# Side-chain changes in a minibinder against an FCD domain-containing protein

The starting design is a helical minibinder of 93 residues, set against an FCD domain-containing protein.

Target sequence: MRQRQMRQPRLAEMVSDDLREEILAGRLRQGESLPRQEDLMARFNVSGPSVREALRILETEGLVTVRRGNVGGGTVHLPTSARVAYTLALVLEAERAPLTDLGSAVLELEPICAALCAGREDRSATVVPALRDVLAEQREMTGDTPAFNHAARRFHEVLVDGCGNATLALVVGGLEQVWSRHEEEWVREASAAGAQTAQEAFDAGLRDHEKLVDAIEAGDAARAARIASRHLDATQRYTGREDAARRVRSRLVR

Starting binder: SSVYEEDEFEDLKEILRVLRKKSVKLKKKTKDKKDKKLLGKIIKTIDKILAGDKEAIEKLSDLIAELGKRVRGYGPGSELRTQFLNLLLIFIR

Structure prediction before any mutation:
Amino acid sequence: MRQRQMRQPRLAEMVSDDLREEILAGRLRQGESLPRQEDLMARFNVSGPSVREALRILETEGLVTVRRGNVGGGTVHLPTSARVAYTLALVLEAERAPLTDLGSAVLELEPICAALCAGREDRSATVVPALRDVLAEQREMTGDTPAFNHAARRFHEVLVDGCGNATLALVVGGLEQVWSRHEEEWVREASAAGAQTAQEAFDAGLRDHEKLVDAIEAGDAARAARIASRHLDATQRYTGREDAARRVRSRLVR
Amino acid sequence: SSVYEEDEFEDLKEILRVLRKKSVKLKKKTKDKKDKKLLGKIIKTIDKILAGDKEAIEKLSDLIAELGKRVRGYGPGSELRTQFLNLLLIFIR
């Protein structure tokens, strides 16, 4: 009896299993509201507490966001590279990984994503316009170092997300986000200490991004990878090594 | 890998001229003899790169890291630490 009770599936797990399948099959899409608690109770012939527990299971798994209190509803929230980034940061912090390990990984992997962007047949209708939009936003932030850096983070996110390989976008996107959060924190600390970015540095960063987008649009995969690698190497060579004693901090990625 | 094409190297040199100017100003303000000597090495290494010595790029990186290690021990109110952060903002985008 005790062994059978501990192994028997709970009604909440049966509900969560069915809903998980619907979410992953795409029948419940990103941003859609889940059926109301009353409707789920009727559909699965289960109690309100069982439905609420099922939703908590799905929320713990990162598949829904549950609203507190009244209606028992929730919203489908498929995992993105942001959730991968936080999990990476947790593991890396637990392993006491130096920030330079992360910088090296991004330097090796992100140029591959740049080359893949350039290799896309549909690049001029997809990734190129998206990159140009963020580049224009970044240009508007010249003179404001934290805002410029934030827009630069978005440029690199679009680059990685646009590479056309969902697996690389997920993994490299996660690593890039961990790196960018540490870079943003460093930029905030430097700005609070009175440091200011020279106009020439703003101009050089924009020029690098412009050249990268142009190489991608031209379909020049080798040049796109080279520009991305050199751009990231300059950043890691000087700023990453200044902080060689720093560790990955998961709290920056939340 | 680390080989610069001519347009890429010209872009690097533009940034290094800014870095050199900031390093000279910082060296004049710096009183600690070890920090002053290190900034002098940074300036000389930049000059080698500007003259075409692409192999000096790695040495510059090592010197910047060495100065960074020293300034990490200074408090947030240190002018040297603030000005060192100014040097590094050249490279963040």

The binder's acidic N-terminal loop and helix 1 face a basic patch that includes target Arg207, Lys211, Arg226 and Arg230. Helix 3 lies against target Arg237, Tyr238 and Arg241, while helix 4 covers target Trp186 and the loop from Gly194 to Thr197. All structures and outcomes here are computed rather than measured, and real binding may differ.

Each mutant is compared with the running best, initially the starting design. Residues belong to the binder unless introduced as the target's.

## 1. p.Glu8Arg/p.Ile90Lys

Variant p.Glu8Arg/p.Ile90Lys shows a large loss in predicted affinity. Glu8 normally forms salt bridges with target Arg226 and Arg230, and Ile90 rests on target Ala201. The mutant cannot be placed reliably. Repulsion at position 8 and a charge replacing a nonpolar contact at 90 are both plausible causes.

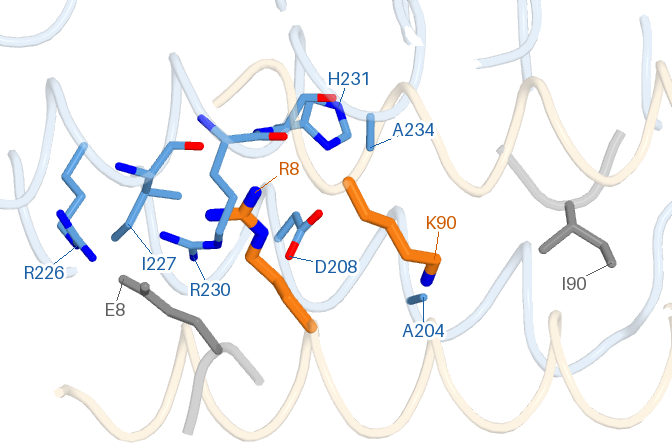
Changes p.Glu8Arg/p.Ile90Lys are overlaid on the earlier pose near target Ala204, Arg226 and Arg230, with old side chains gray, new ones orange and target residues blue. Only one of the repeated predictions is pictured each time, with dashes for its possible hydrogen bonds; the description keeps to bonds found in a majority of the models.

## 2. p.Leu88His

The change p.Leu88His weakens predicted binding. Leu88 sits against target Trp186, Tyr238 and Glu242, whereas the mutant's binding mode is uncertain. A polar imidazole probably suits this largely aromatic surface less well than leucine.

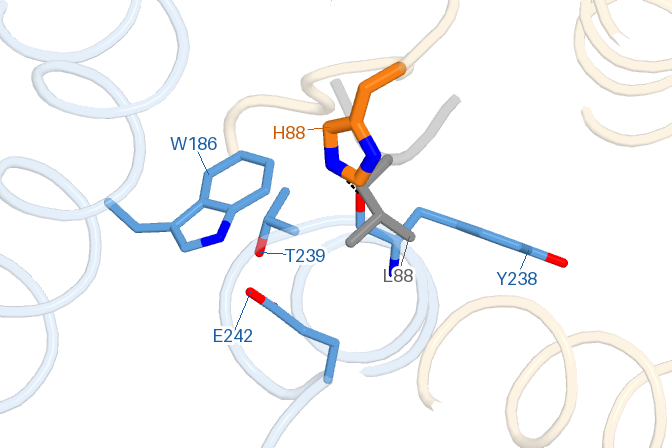
The p.Leu88His site is shown with target Trp186, Tyr238 and Glu242.

## 3. p.Leu89Tyr

Judged against the running best, p.Leu89Tyr confers greatly diminished predicted binding. Leu89 fits between target Trp186 and the target loop at Ala195, Gln196 and Thr197. No dependable complex emerges with tyrosine, whose ring and hydroxyl may be too bulky or polar for that space.

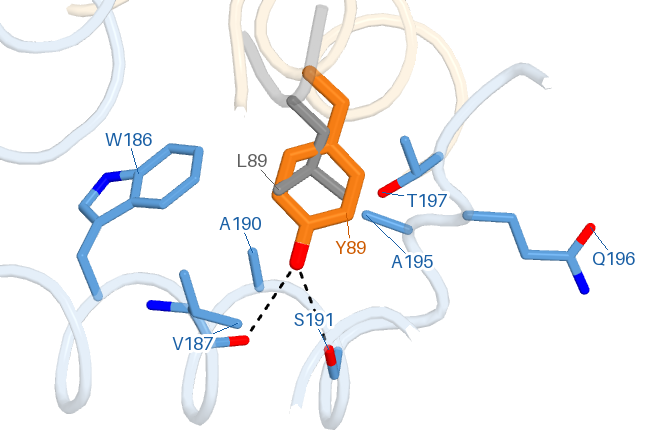
The p.Leu89Tyr site is shown among target Trp186, Ala195, Gln196 and Thr197.

## 4. p.Ile64Phe

With p.Ile64Phe, the modelled association seems to hold. Both side chains lean on target Tyr238, suggesting room for either hydrophobic shape. Elsewhere, Ile92 gains contact with target Val187 and Arg93 pairs with target Glu110, while Glu8 loses its salt bridge to target Arg230. The change is not kept.

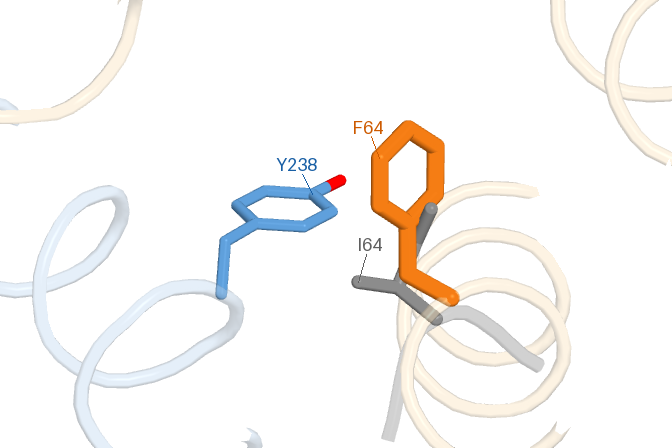
The p.Ile64Phe change appears beside target Tyr238.

## 5. p.Asn86Leu

The p.Asn86Leu variant, modelled with the target, is seemingly a much weaker binder. Asn86 touches target Ala195 and hydrogen-bonds to the backbone of target Gln196. Leucine is similar in size but its side chain cannot make that bond, which may explain why the mutant finds no well-defined position.

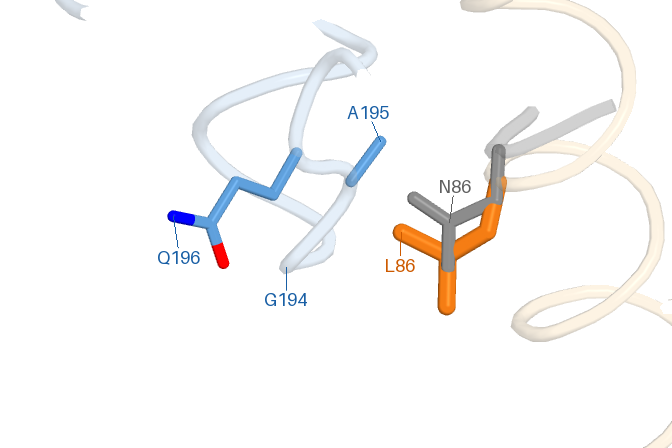
The p.Asn86Leu change appears beside target Gly194, Ala195 and Gln196.

## 6. p.Glu58Pro/p.Phe91Trp

The binder is altered by p.Glu58Pro/p.Phe91Trp, and its predicted grip loosens sharply. Before the changes, Glu58 pairs with target Arg237, and Phe91 lies on target Tyr238, its backbone bonded to target Thr235. The new arrangement is unresolved. Proline removes a charge and may distort helix 3, while tryptophan may crowd the interface; either could be responsible.

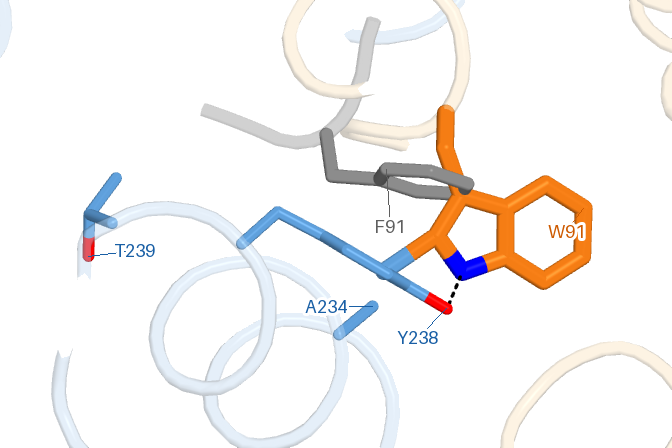
The p.Phe91Trp change is drawn with target Ala234, Tyr238 and Thr239.

## 7. p.Asp62Asn/p.Leu89Lys

Variant p.Asp62Asn/p.Leu89Lys suffers a large loss in computed affinity. Asparagine lacks the charge that pairs Asp62 with target Arg241, and lysine brings a charge to the snug Leu89 site beside target Trp186. Burying that charge is probably costly, but the changes come together and yield no trustworthy structure.

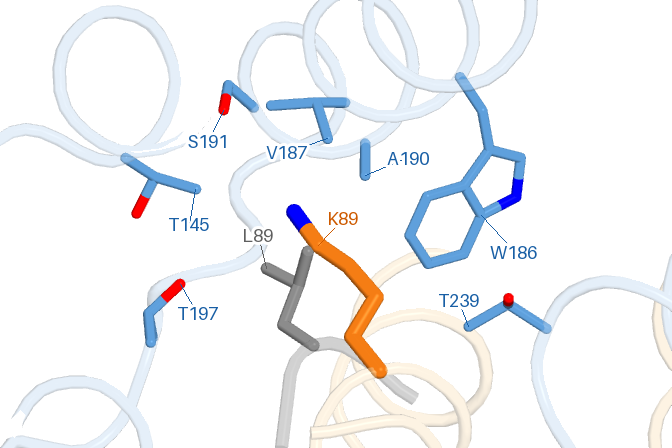
The p.Leu89Lys change is overlaid on the earlier pose near target Trp186, Val187 and Thr197.

## 8. p.Tyr4Gln/p.Thr82Met

Together, p.Tyr4Gln/p.Thr82Met greatly weaken predicted binding. Tyr4 lies along target Arg230, and Thr82 touches target Gly194 while hydrogen-bonding to the backbone of target Ala193. The mutant's placement is unclear, so the loss could reflect the missing ring, the missing hydroxyl or both.

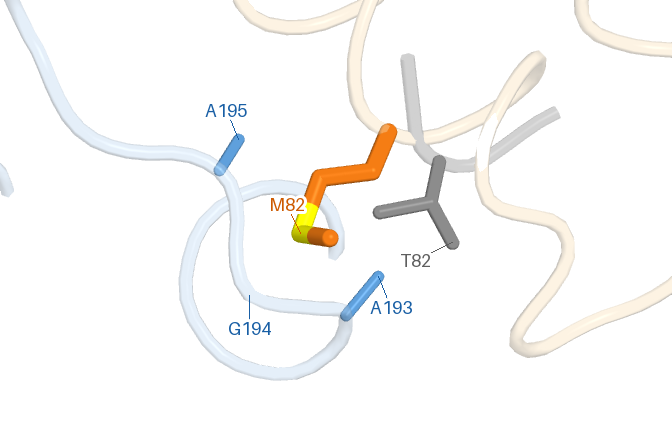
The p.Thr82Met change is drawn with target Ala193, Gly194 and Ala195.

## 9. p.Arg93Gln

Judged against the running best, p.Arg93Gln confers greatly improved predicted binding. Arg93 hydrogen-bonds to target His156 and forms a salt bridge with target Glu183. Gln93 instead settles against target Gly205 and His231, hydrogen-bonding to the latter. The shorter, neutral side chain apparently lets the C-terminus occupy a site worth more than the salt bridge. This mutant becomes the running best.

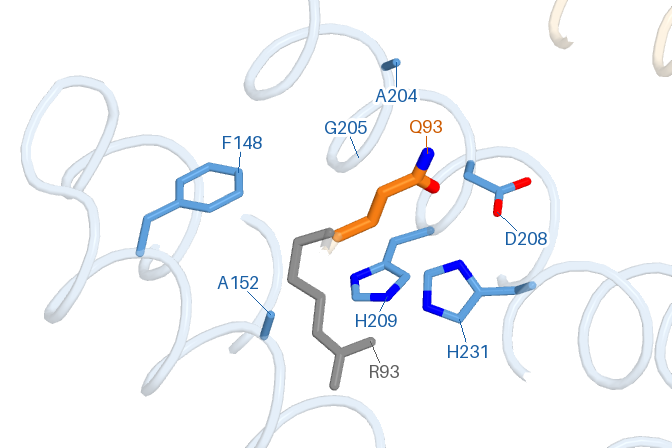
The p.Arg93Gln site is shown with target Phe148, Gly205 and His231.

## 10. p.Glu8Asp/p.Leu89Ala

With p.Glu8Asp/p.Leu89Ala, the modelled association seems to deteriorate severely. Asp8 keeps the salt bridges to target Arg226 and Arg230 and adds one to target Lys211, though it no longer nestles against target Arg230. Ala89 only grazes target Trp186 and Thr197, where leucine also reaches target Thr145, Ala195 and Gln196. The underfilled site is the likelier cause, although neither change is tested alone.

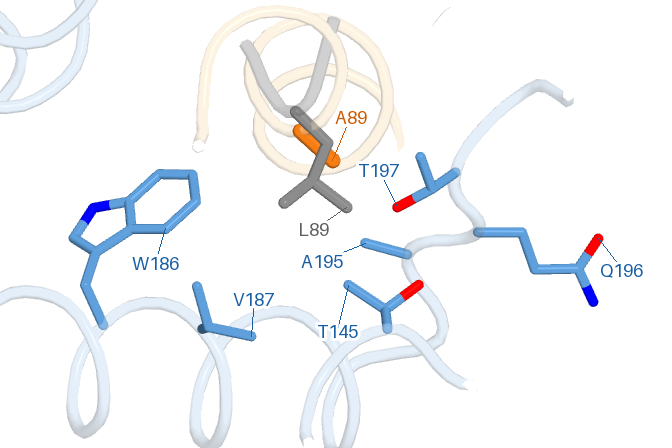
The p.Leu89Ala site is shown with target Thr145, Trp186 and Thr197.

## 11. p.Ser61Leu

The p.Ser61Leu variant is modelled as a weaker binder. Leucine keeps serine's contact with target Arg237 and Tyr238 but loses the hydrogen bond to target Arg241. Gln93 also trades its packing against target His231 for target Phe148 and Ala201, so the cost may not be wholly local.

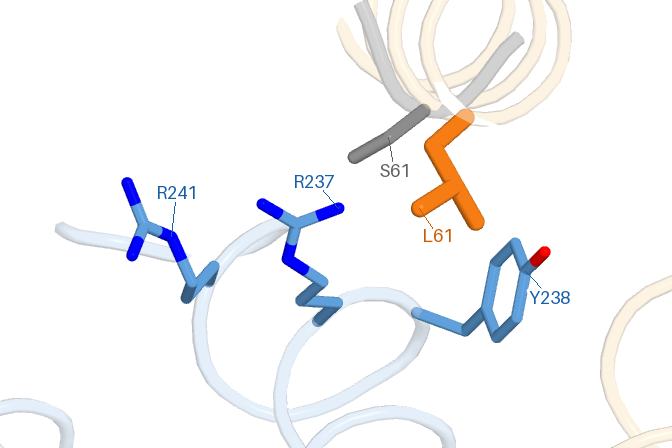
The p.Ser61Leu change appears beside target Arg237, Tyr238 and Arg241.

## 12. p.Phe91Leu/p.Gln93Met

The binder is altered by p.Phe91Leu/p.Gln93Met, and its predicted grip tightens greatly. Leu91 stays on target Tyr238, without the backbone bond that Phe91 makes to target Thr235. Met93 leaves target Gly205 and His231 for target Phe148, an aromatic partner well suited to a flexible thioether.

Elsewhere, Val3 gains a backbone bond to target Arg226 and Glu5 pairs with target Lys211, while Asp7 and Asp11 lose salt bridges and Ser61 loses its bond to target Arg241. Better nonpolar packing may explain the gain, but neither change can be credited alone. Both enter the running best.

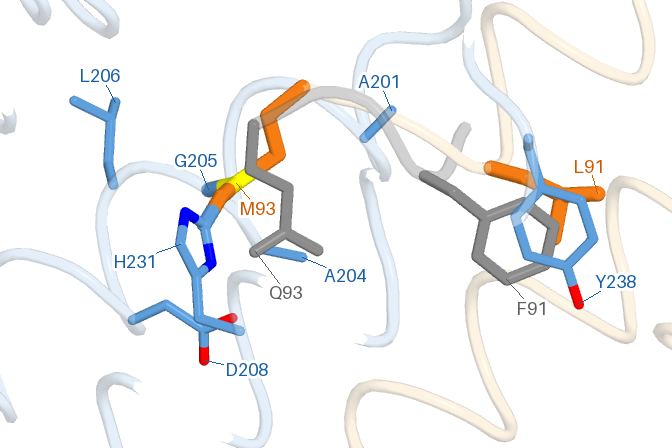
Changes p.Phe91Leu/p.Gln93Met are drawn with target Ala201, Gly205, His231 and Tyr238.

## 13. p.Phe84Met

Variant p.Phe84Met shows a loss in predicted affinity. Phe84 rests against target Glu242, whereas Met84 makes no lasting contact, and salt bridges rearrange around target Lys211 and Arg223. A rigid ring may hold this contact better than a flexible chain.

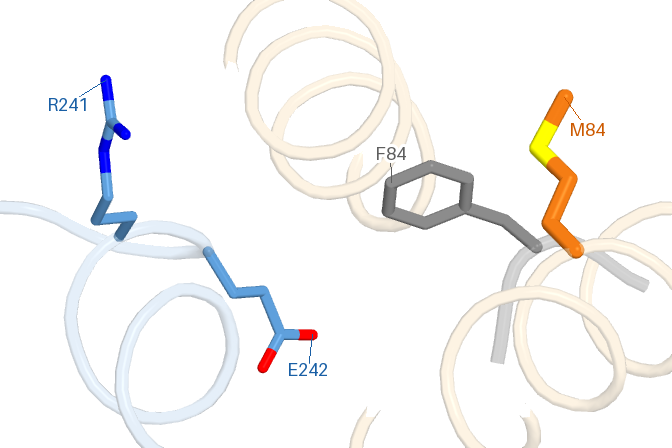
The p.Phe84Met change appears beside target Arg241 and Glu242.

## 14. p.Tyr4Phe/p.Leu85Ala

The changes p.Tyr4Phe/p.Leu85Ala sharply weaken predicted binding. Tyr4 contacts target Arg230, and Leu85 spans target Ala190 and Glu242; the mutant has no convincing docked arrangement. Since phenylalanine retains the ring, trimming Leu85 seems the likelier cause, though a role for the tyrosine hydroxyl is not excluded.

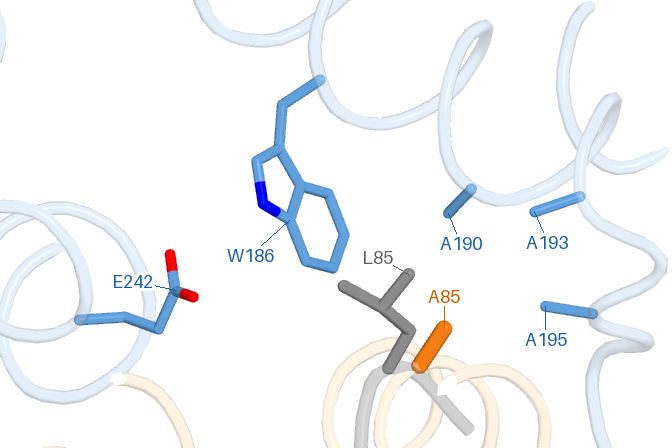
The p.Leu85Ala site is shown with target Trp186, Ala190 and Glu242.

## The overall best and what the target wants

The best design is mutant 12, which differs from the start by p.Phe91Leu/p.Arg93Met and is predicted to bind far better.

Final binder: SSVYEEDEFEDLKEILRVLRKKSVKLKKKTKDKKDKKLLGKIIKTIDKILAGDKEAIEKLSDLIAELGKRVRGYGPGSELRTQFLNLLLILIM

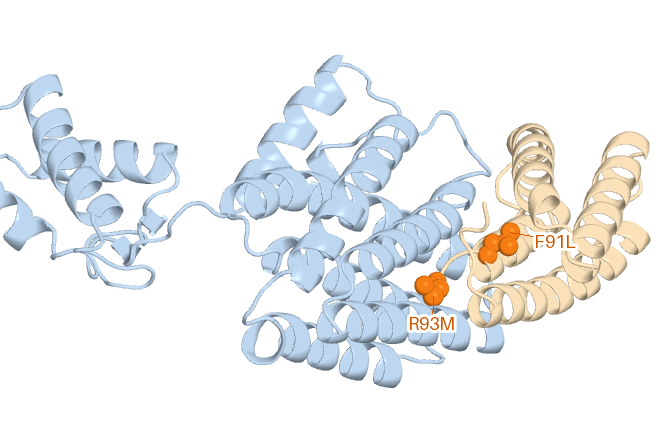
The whole final complex is shown with the target pale blue, the binder pale orange and the side chains changed by p.Phe91Leu/p.Arg93Met as orange spheres.

The predictions favor an interface carried by helix 4 and the tail beyond it. Single changes support leucines at 88 and 89 against target Trp186, asparagine at 86 for the backbone of target Gln196, and phenylalanine at 84. At 93, neutral glutamine outperforms arginine, and methionine combined with Leu91 does best. On helix 3, position 61 prefers small, polar serine to leucine, while 64 accepts isoleucine or phenylalanine.

Paired changes suggest, less firmly, keeping Leu85, Ile90, Thr82, Tyr4 and the acidic residues at 8, 58 and 62 that face target arginines. The predictions argue against bulk, charge or a cavity at 89, histidine at 88 and loss of the hydrogen bond at 86. Positive charge facing the target's basic patch and proline in helix 3 are probably also best avoided.